The starting design is a minibinder of 86 residues, with three helices and a long, lysine-rich tail. Its target is the growth inhibitor PemK from Alphaproteobacteria, and modelling finds no reliable way for the two to sit together. All structures and binding effects here are computed estimates that would have to be checked by experiment.

Target sequence: MALPDPKPGLVINYSYLWQEEATKGQDEGRKDRPCVIILAVQQIEGEQVVTVAPITHSPPAVATSAIELPAPVKRHLGLDDQRSWIVTSEVNRFAWPGSDLRPVSRNKPGQFTFGFIPGDLIRKIRQQIQERRSIKITDRDA

Starting design: DIYEKLLKKMSSLSYEEVAAEFQKAWKEAKKKGKDNKEFKELFNQLLLILLKAQEKEEEKKKKKKKKKKKKKKKKKKKKKKKKKKQ

Predicted starting complex, target first:
Amino acid sequence: MALPDPKPGLVINYSYLWQEEATKGQDEGRKDRPCVIILAVQQIEGEQVVTVAPITHSPPAVATSAIELPAPVKRHLGLDDQRSWIVTSEVNRFAWPGSDLRPVSRNKPGQFTFGFIPGDLIRKIRQQIQERRSIKITDRDA
Amino acid sequence: DIYEKLLKKMSSLSYEEVAAEFQKAWKEAKKKGKDNKEFKELFNQLLLILLKAQEKEEEKKKKKKKKKKKKKKKKKKKKKKKKKKQ
């Protein structure tokens, strides 16, 4: 079972912990969800630290806090046909691969990724985060 | 402003050097406790700077690839002209 190298734009199946859940004292996400790697940083000591943004079916209350995942991208990734958004107001951070990576389906126990989003979409995510100049970071290794 | 000061300090640093500063600040925050508000603010600003540095590096790589392709096309054109004159 070989995990891919983490790279920006890679979509993983991950037990994402929402900021609200973390402030309530929870240390595990309630369900697995697709998450987009936005940063993968090689540390001096050899370990990679990744930062992921979650994908949700919940429409954003504020348009500048999420980017809708286009239907063709969802089809390429093998996701369902419900409308989905990449949330840009919060992230999880962890040392790769960590303990919260999950198989994409019960039938594929060695597969943890859905594929890559297009480069222009990852650039849009970065730009939205940078324009807000504020993001909530949940460290999963804490 | 912490962001402006950090951006100025790190404007000449490579992506790898910015990442090293991020890890250094992270290790120090672990020593002093997770709930320190100043360290949370520092991490937010370092993340933004790291995203900016990553974008700059990707843009540089794009420009280098474009220049390489232009040079290849010019070389091919010169070879074609030389052959026709013989």
């Amino acid at each position: 079972m070989a995990l891919p190298d983490p790279k920006p734009g890679l979509v993983i199946n991950y037990s994402y912990l929402w900021q609200e859940e973390a402030t309530k004292g929870q240390d595990e996400g309630r369900k697995d969800r697709p998450c987009v790697i936005i940063l993968a940083v090689q540390q001096i000591e050899g370990e990679q630290v990744v930062t992921v943004a979650p994908i949700t079916h919940s429409p954003p209350a504020v348009a500048t806090s999420a980017i809708e995942l286009p239907a063709p991208v969802k089809r390429h990734l093998g996701l369902d046909d419900q409308r989905s958004w990449i949330v840009t107001s919060e992230v999880n951070r962890f040392a790769w691969p960590g303990s919260d990576l999950r198989p994409v389906s019960r039938n594929k126990p060695g597969q943890f990724t859905f594929g890559f989003i297009p480069g222009d979409l990852i650039r849009k995510i970065r730009q939205q985060i940078q324009e807000r100049r504020s993001i909530k970071i949940t460290d999963r290794d804490a | 402003d912490i962001y402006e000061k950090l951006l100025k300090k790190m404007s000449s640093l490579s992506y790898e050097e910015v990442a090293a500063e991020f890890q250094k600040a992270w290790k120090e925050a672990k020593k002093k406790g997770k709930d320190n508000k100043e360290f949370k603010e520092l991490f937010n600003q370092l993340l933004l700077i790291l995203l900016k540095a990553q974008e700059k590096e990707e843009e540089k790589k794009k420009k280098k690839k474009k220049k390489k392709k232009k040079k290849k096309k010019k070389k091919k054109k010169k070879k074609k002209k030389k052959k026709k004159k013989q």

Each step makes replacements in the current lead, the best design so far, and is judged against it.

## Step 1: Position 48

L48I, in the binder's third helix, is computed to be unfavorable. Isoleucine keeps the hydrophobic character and moves the branch nearer the backbone, but neither version docks reliably, so contacts offer no explanation.

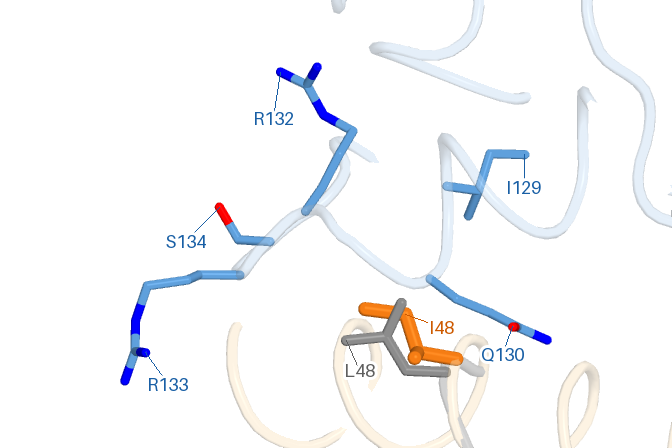
L48I near target Ile129, Gln130 and Arg133, with the old side chain gray, the new one orange and target residues blue. Here and below, any dashes link polar atoms that lie close in one sampled model; only those that persist from model to model count as bonds in the text.

## Step 2: Position 3

With Y3D, predicted binding is weaker. An aromatic ring in the first helix gives way to a short acid, and the binder's placement remains uncertain.

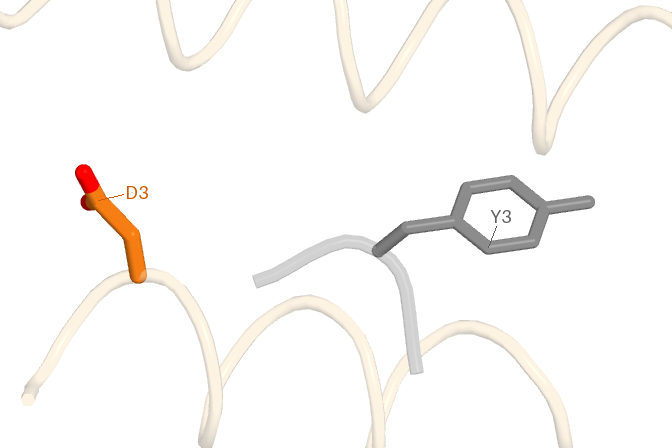
Y3D, with the old binder laid onto the new pose and no target residue close enough to draw.

## Step 3: Positions 3 and 52

Y3Q/K52Q ranks lower. The glutamines remove a ring from the first helix and a positive charge from the third, again without yielding a dependable pose.

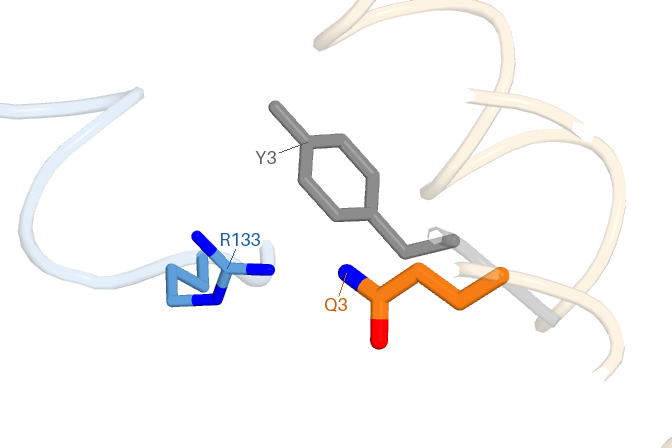
Y3Q beside target Arg133.

## Step 4: Positions 22, 34, 45 and 48

F22L/K34R/Q45N/L48W is predicted to be harmful. The replacements span the second helix, a loop and the third helix. Without a settled interface none can be singled out, and the starting design remains the current lead.

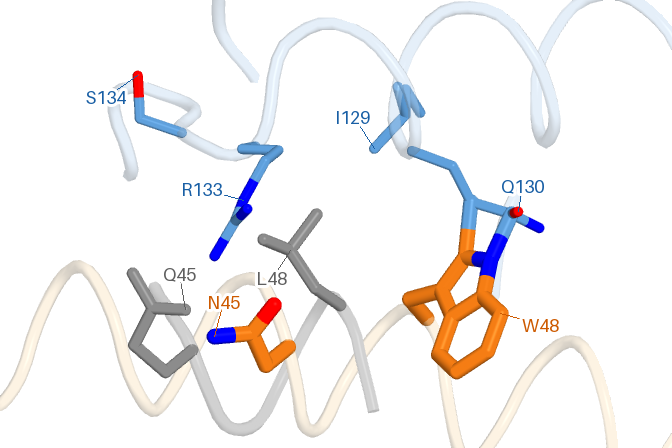
L48W and Q45N near target Ile129, Gln130, Arg133 and Ser134.

## Step 5: Position 44

N44S is computed to be favorable and becomes the current lead. A well-defined pose appears, with the binder's Ser44, in the third helix, lying against target Ile135 and hydrogen bonding to its backbone. A small hydroxyl side chain probably lets the helix approach this target loop more closely than asparagine does.

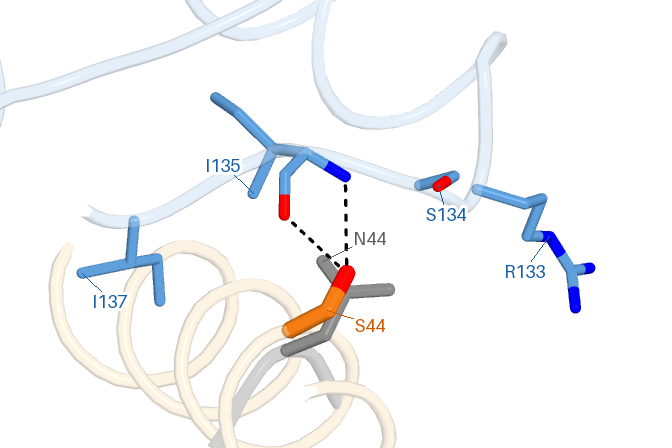
N44S beside target Arg133, Ser134, Ile135 and Ile137.

## Step 6: Positions 48 and 50

Predicted binding is much weaker with L48Y/L50I, which is dropped. In the current lead, Leu48 rests on target Ile129, Gln130 and Arg133, while Leu50 covers target Leu39 and Val41. The variant loses its defined pose. Tyrosine may be too bulky here, though its effect cannot be separated from that of isoleucine.

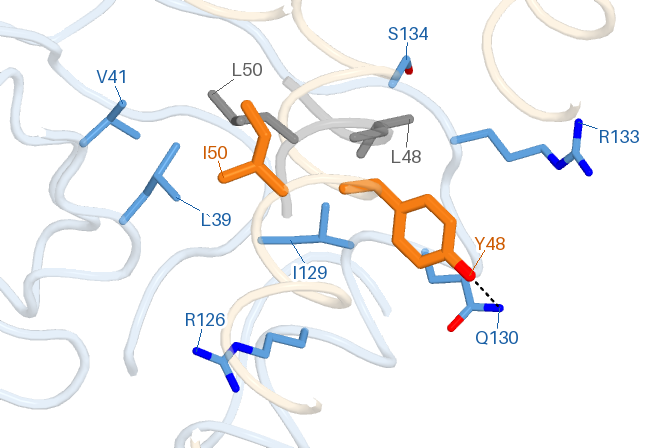
L48Y and L50I among target Leu39, Val41, Ile129, Gln130 and Arg133.

## Step 7: Positions 22 and 23

F22Y/Q23E, in the second helix, ranks higher and is carried forward. The binder's Gln23 formed a hydrogen bond with target Arg93. Glu23 makes a salt bridge there, hydrogen bonds to target Gln43 and lies across target Val41 and Val49. Binder Tyr22 only grazes the arginine that Phe22 leaned on. The charge pairing is a plausible source of the gain, but is not tested alone.

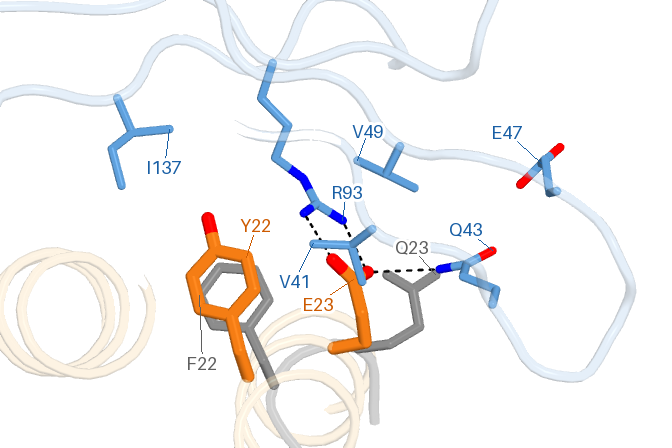
Q23E and F22Y near target Val41, Gln43, Val49, Arg93 and Ile137.

## Step 8: Positions 4, 43, 47 and 51

E4K/F43Y/L47M/L51E is computed to be strongly unfavorable and is discarded. No reliable pose survives. The binder's Glu4 paired with target Arg133, which lysine would repel, and its Leu47 and Leu51 met target Ile137 and Ile129. Putting glutamate against such a nonpolar surface is likely to be costly.

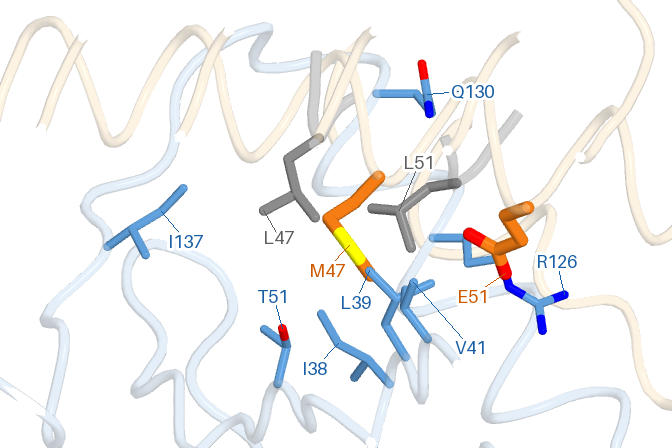
L47M and L51E laid onto the earlier pose, near target Ile38, Leu39, Arg126 and Ile137.

## Step 9: Positions 51 and 54

L51P/Q54F ranks far lower, so the current lead stands. The binder's Leu51 touched target Ile129, and its Gln54 touched target Pro8 and hydrogen bonded to target Arg126. Docking now becomes uncertain. Proline lacks the backbone NH that a helix needs and may distort this stretch, although phenylalanine could also contribute.

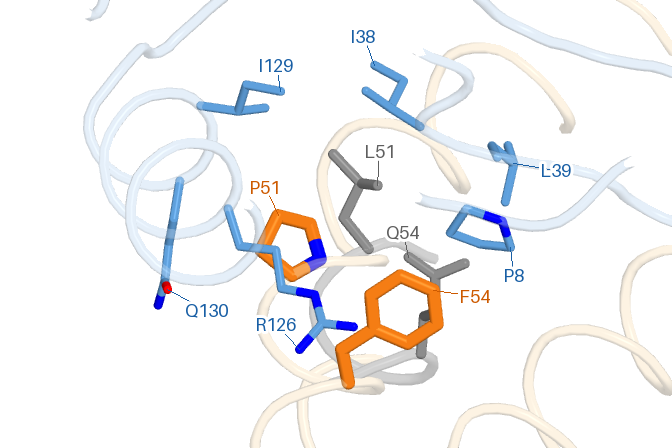
Q54F and L51P near target Pro8, Leu39, Arg126 and Ile129.

## Step 10: Positions 4, 15, 48 and 55

E4N/Y15F/L48V/E55D is predicted to be harmless but no real improvement, and is not kept. The binder loses its salt bridges to target Arg133, and its Val48 reaches only target Gln130. In exchange, binder Phe15 settles on target Leu39, and binder Asp55 pairs with target Arg126. Gains and losses may roughly cancel.

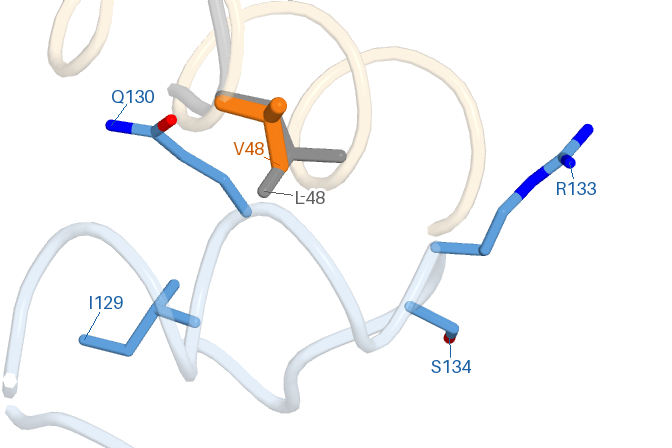
L48V beside target Ile129, Gln130, Arg133 and Ser134.

## Step 11: Positions 23, 48, 54 and 84

For E23L/L48I/Q54L/K84Q, predicted binding is stronger, giving a new current lead. The binder's Leu23 still covers target Val41 and Val49 but gives up the Arg93 salt bridge, while binder Tyr22 gains a hydrogen bond to that arginine. Binder Ile48 meets target Gln130 and Ser134, Leu54 leans on target Arg126 without the former hydrogen bond, and Gln84 makes no lasting contact.

No single replacement can be credited. L48I was unfavorable alone in step 1, so either its effect depends on the background or its companions outweigh it.

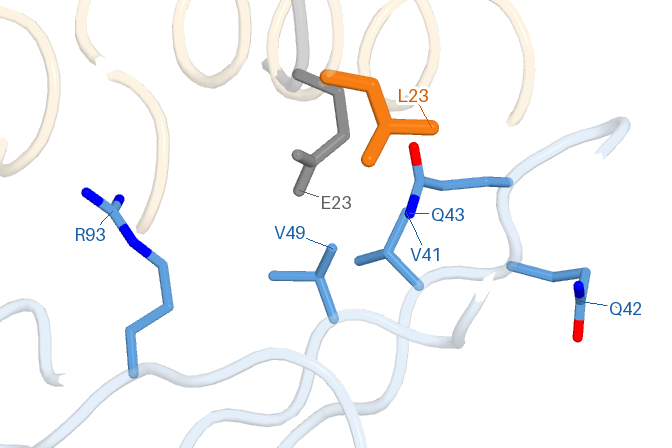
E23L near target Val41, Gln43, Val49 and Arg93.

## Step 12: Positions 23, 50, 55 and 85

L23E/L50V/E55N/K85S is predicted to be helpful and is adopted. The binder's Glu23 regains its bonds to target Arg93 and Gln43, and its Val50 keeps hold of target Leu39. Where binder Glu55 hydrogen bonded to target Gln130, Asn55 bonds to target Arg126 and the backbone of Arg123. Binder Ser85 has no steady partner, and Trp26 shifts onto target Ile137 and Asp139. The added polar contacts may together explain the gain.

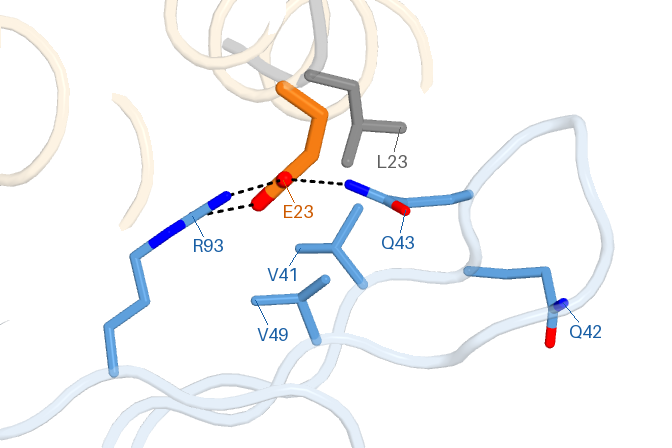
L23E near target Val41, Gln43, Val49 and Arg93.

## Step 13: Positions 45, 47, 48 and 59

Q45F/L47H/I48V/E59Y is predicted to be very harmful and is set aside. The binder no longer docks convincingly. Phenylalanine cannot reproduce the side-chain hydrogen bonding of binder Gln45, which held the backbone of target Arg133, and tyrosine cannot form binder Glu59's salt bridge to target Arg123. Histidine also brings polarity where binder Leu47 met target Ile137. Valine at 48 was tolerated in step 10, making it a less likely cause.

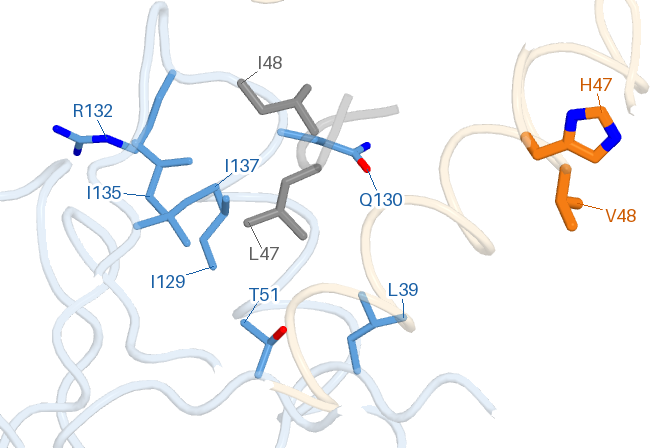
L47H and I48V laid onto the earlier pose, near target Ile129, Gln130, Ile135 and Ile137.

## Step 14: Positions 23, 45, 52 and 54

E23K/Q45N/K52R/L54V ranks much lower and leaves the current lead in place. The pose is lost, perhaps because binder Lys23 would face the like charge of target Arg93. The other replacements alter residues that touched target Arg133, Gln130 and Arg126, so they may share the cost.

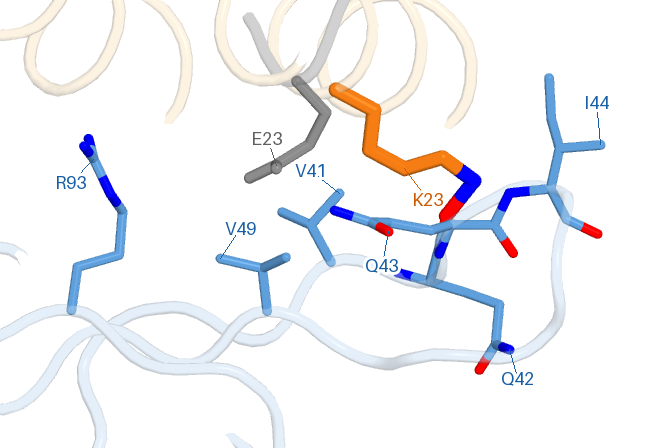
E23K near target Val41, Gln43, Val49 and Arg93.

## Step 15: Positions 19, 43, 47 and 51

A19D/F43T/L47V/L51N is computed to be highly unfavorable and is not retained. The binder's Ala19 sat on target Val41, its Leu47 on target Ile137, and its Leu51 among target Ile38, Leu39, Arg126 and Ile129. Aspartate and asparagine would bury polar groups in this largely hydrophobic patch, which may be why no clear pose remains.

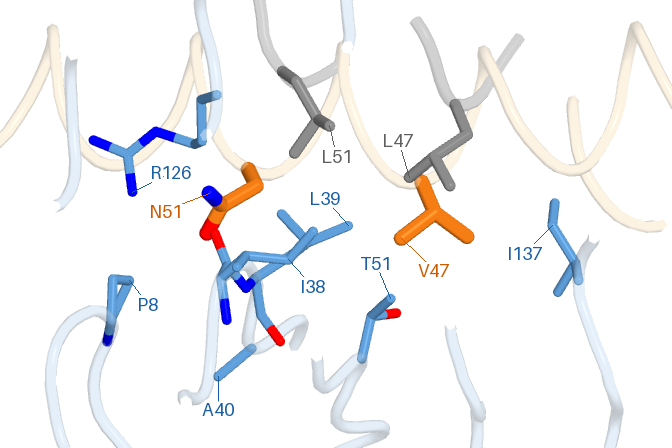
L51N and L47V laid onto the earlier pose, near target Ile38, Leu39, Arg126 and Ile137.

## Step 16: Positions 38 and 82

E38A/K82R ranks higher and becomes the current lead. Neither binder position touches the target steadily, before or after, so direct contacts do not explain the result. Elsewhere, binder Asp1 and Tyr3 return to target Arg133, and binder Lys30 reaches the backbone of target Asp141, suggesting an indirect effect.

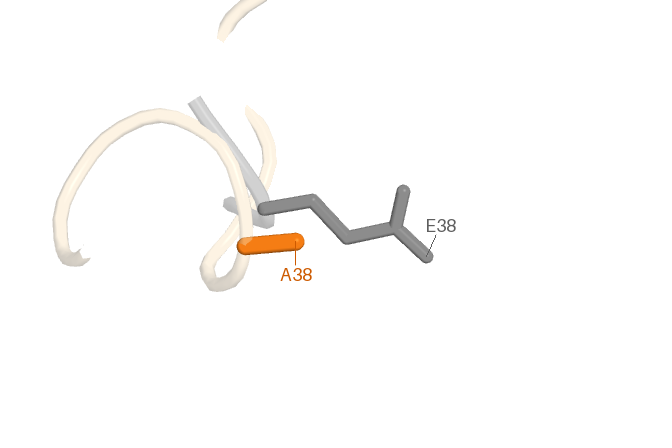
E38A, with no target residue close enough to draw.

## Step 17: Positions 4 and 23

With E4D/E23L, predicted binding is far weaker, and the pair is rejected. The binder's shorter Asp4 loses the salt bridge to target Arg133. Its Leu23 keeps the nonpolar contacts but forfeits the bonds to target Arg93 and Gln43, and its Trp26 leaves target Ile137 and Asp139. Both salt bridges also vanished in the favorable step 11, so their value seems to depend on the surrounding residues.

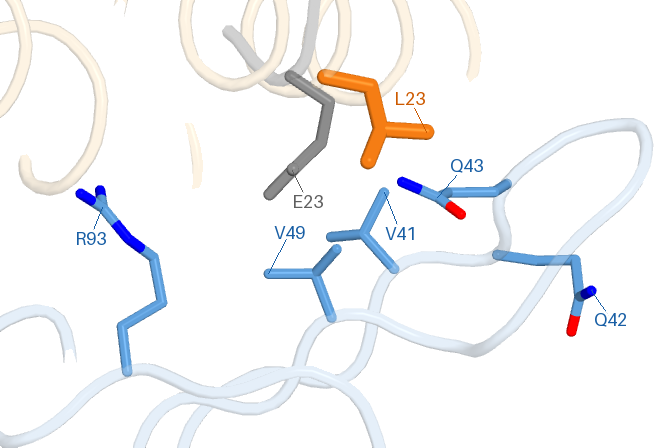
E23L beside target Val41, Gln43, Val49 and Arg93.

## What the predictions favor

The best design comes from step 16. It has a confidently modelled interface and ranks far above the start in predicted binding, carrying F22Y/Q23E/E38A/N44S/L48I/L50V/Q54L/E55N/K82R/K84Q/K85S.

Final design: DIYEKLLKKMSSLSYEEVAAEYEKAWKEAKKKGKDNKAFKELFSQLLIIVLKALNKEEEKKKKKKKKKKKKKKKKKKKKKKRKQSQ

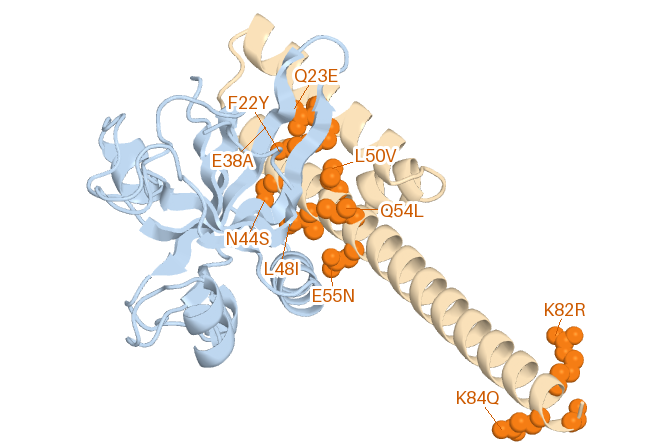
The final complex, with the target pale blue, the binder pale orange and side chains that differ from the start as orange spheres.

At the center, the predictions favor nonpolar binder residues over the target's strands: Ala19 on Val41, Leu47 on Ile137, Val50 on Leu39, and Leu51 on Ile38 and Leu39. Aliphatic side chains at binder positions 48 and 54 rest on the adjoining target helix. Serine at binder position 44, against the backbone of target Ile135, is the only replacement shown to help by itself.

Around this core, they favor partners for the target's arginines: binder Glu23 for Arg93, Asp1 and Glu4 for Arg133, and Asn55, Glu58 and Glu59 for Arg123 and Arg126. Binder Trp26 and Lys30 extend the interface to target Asp139.

The features to avoid, all inferred from combined replacements, are lysine at binder positions 4 and 23, polar side chains at 19, 47 and 51, aromatic rings at 48, and proline within the third helix's binding face.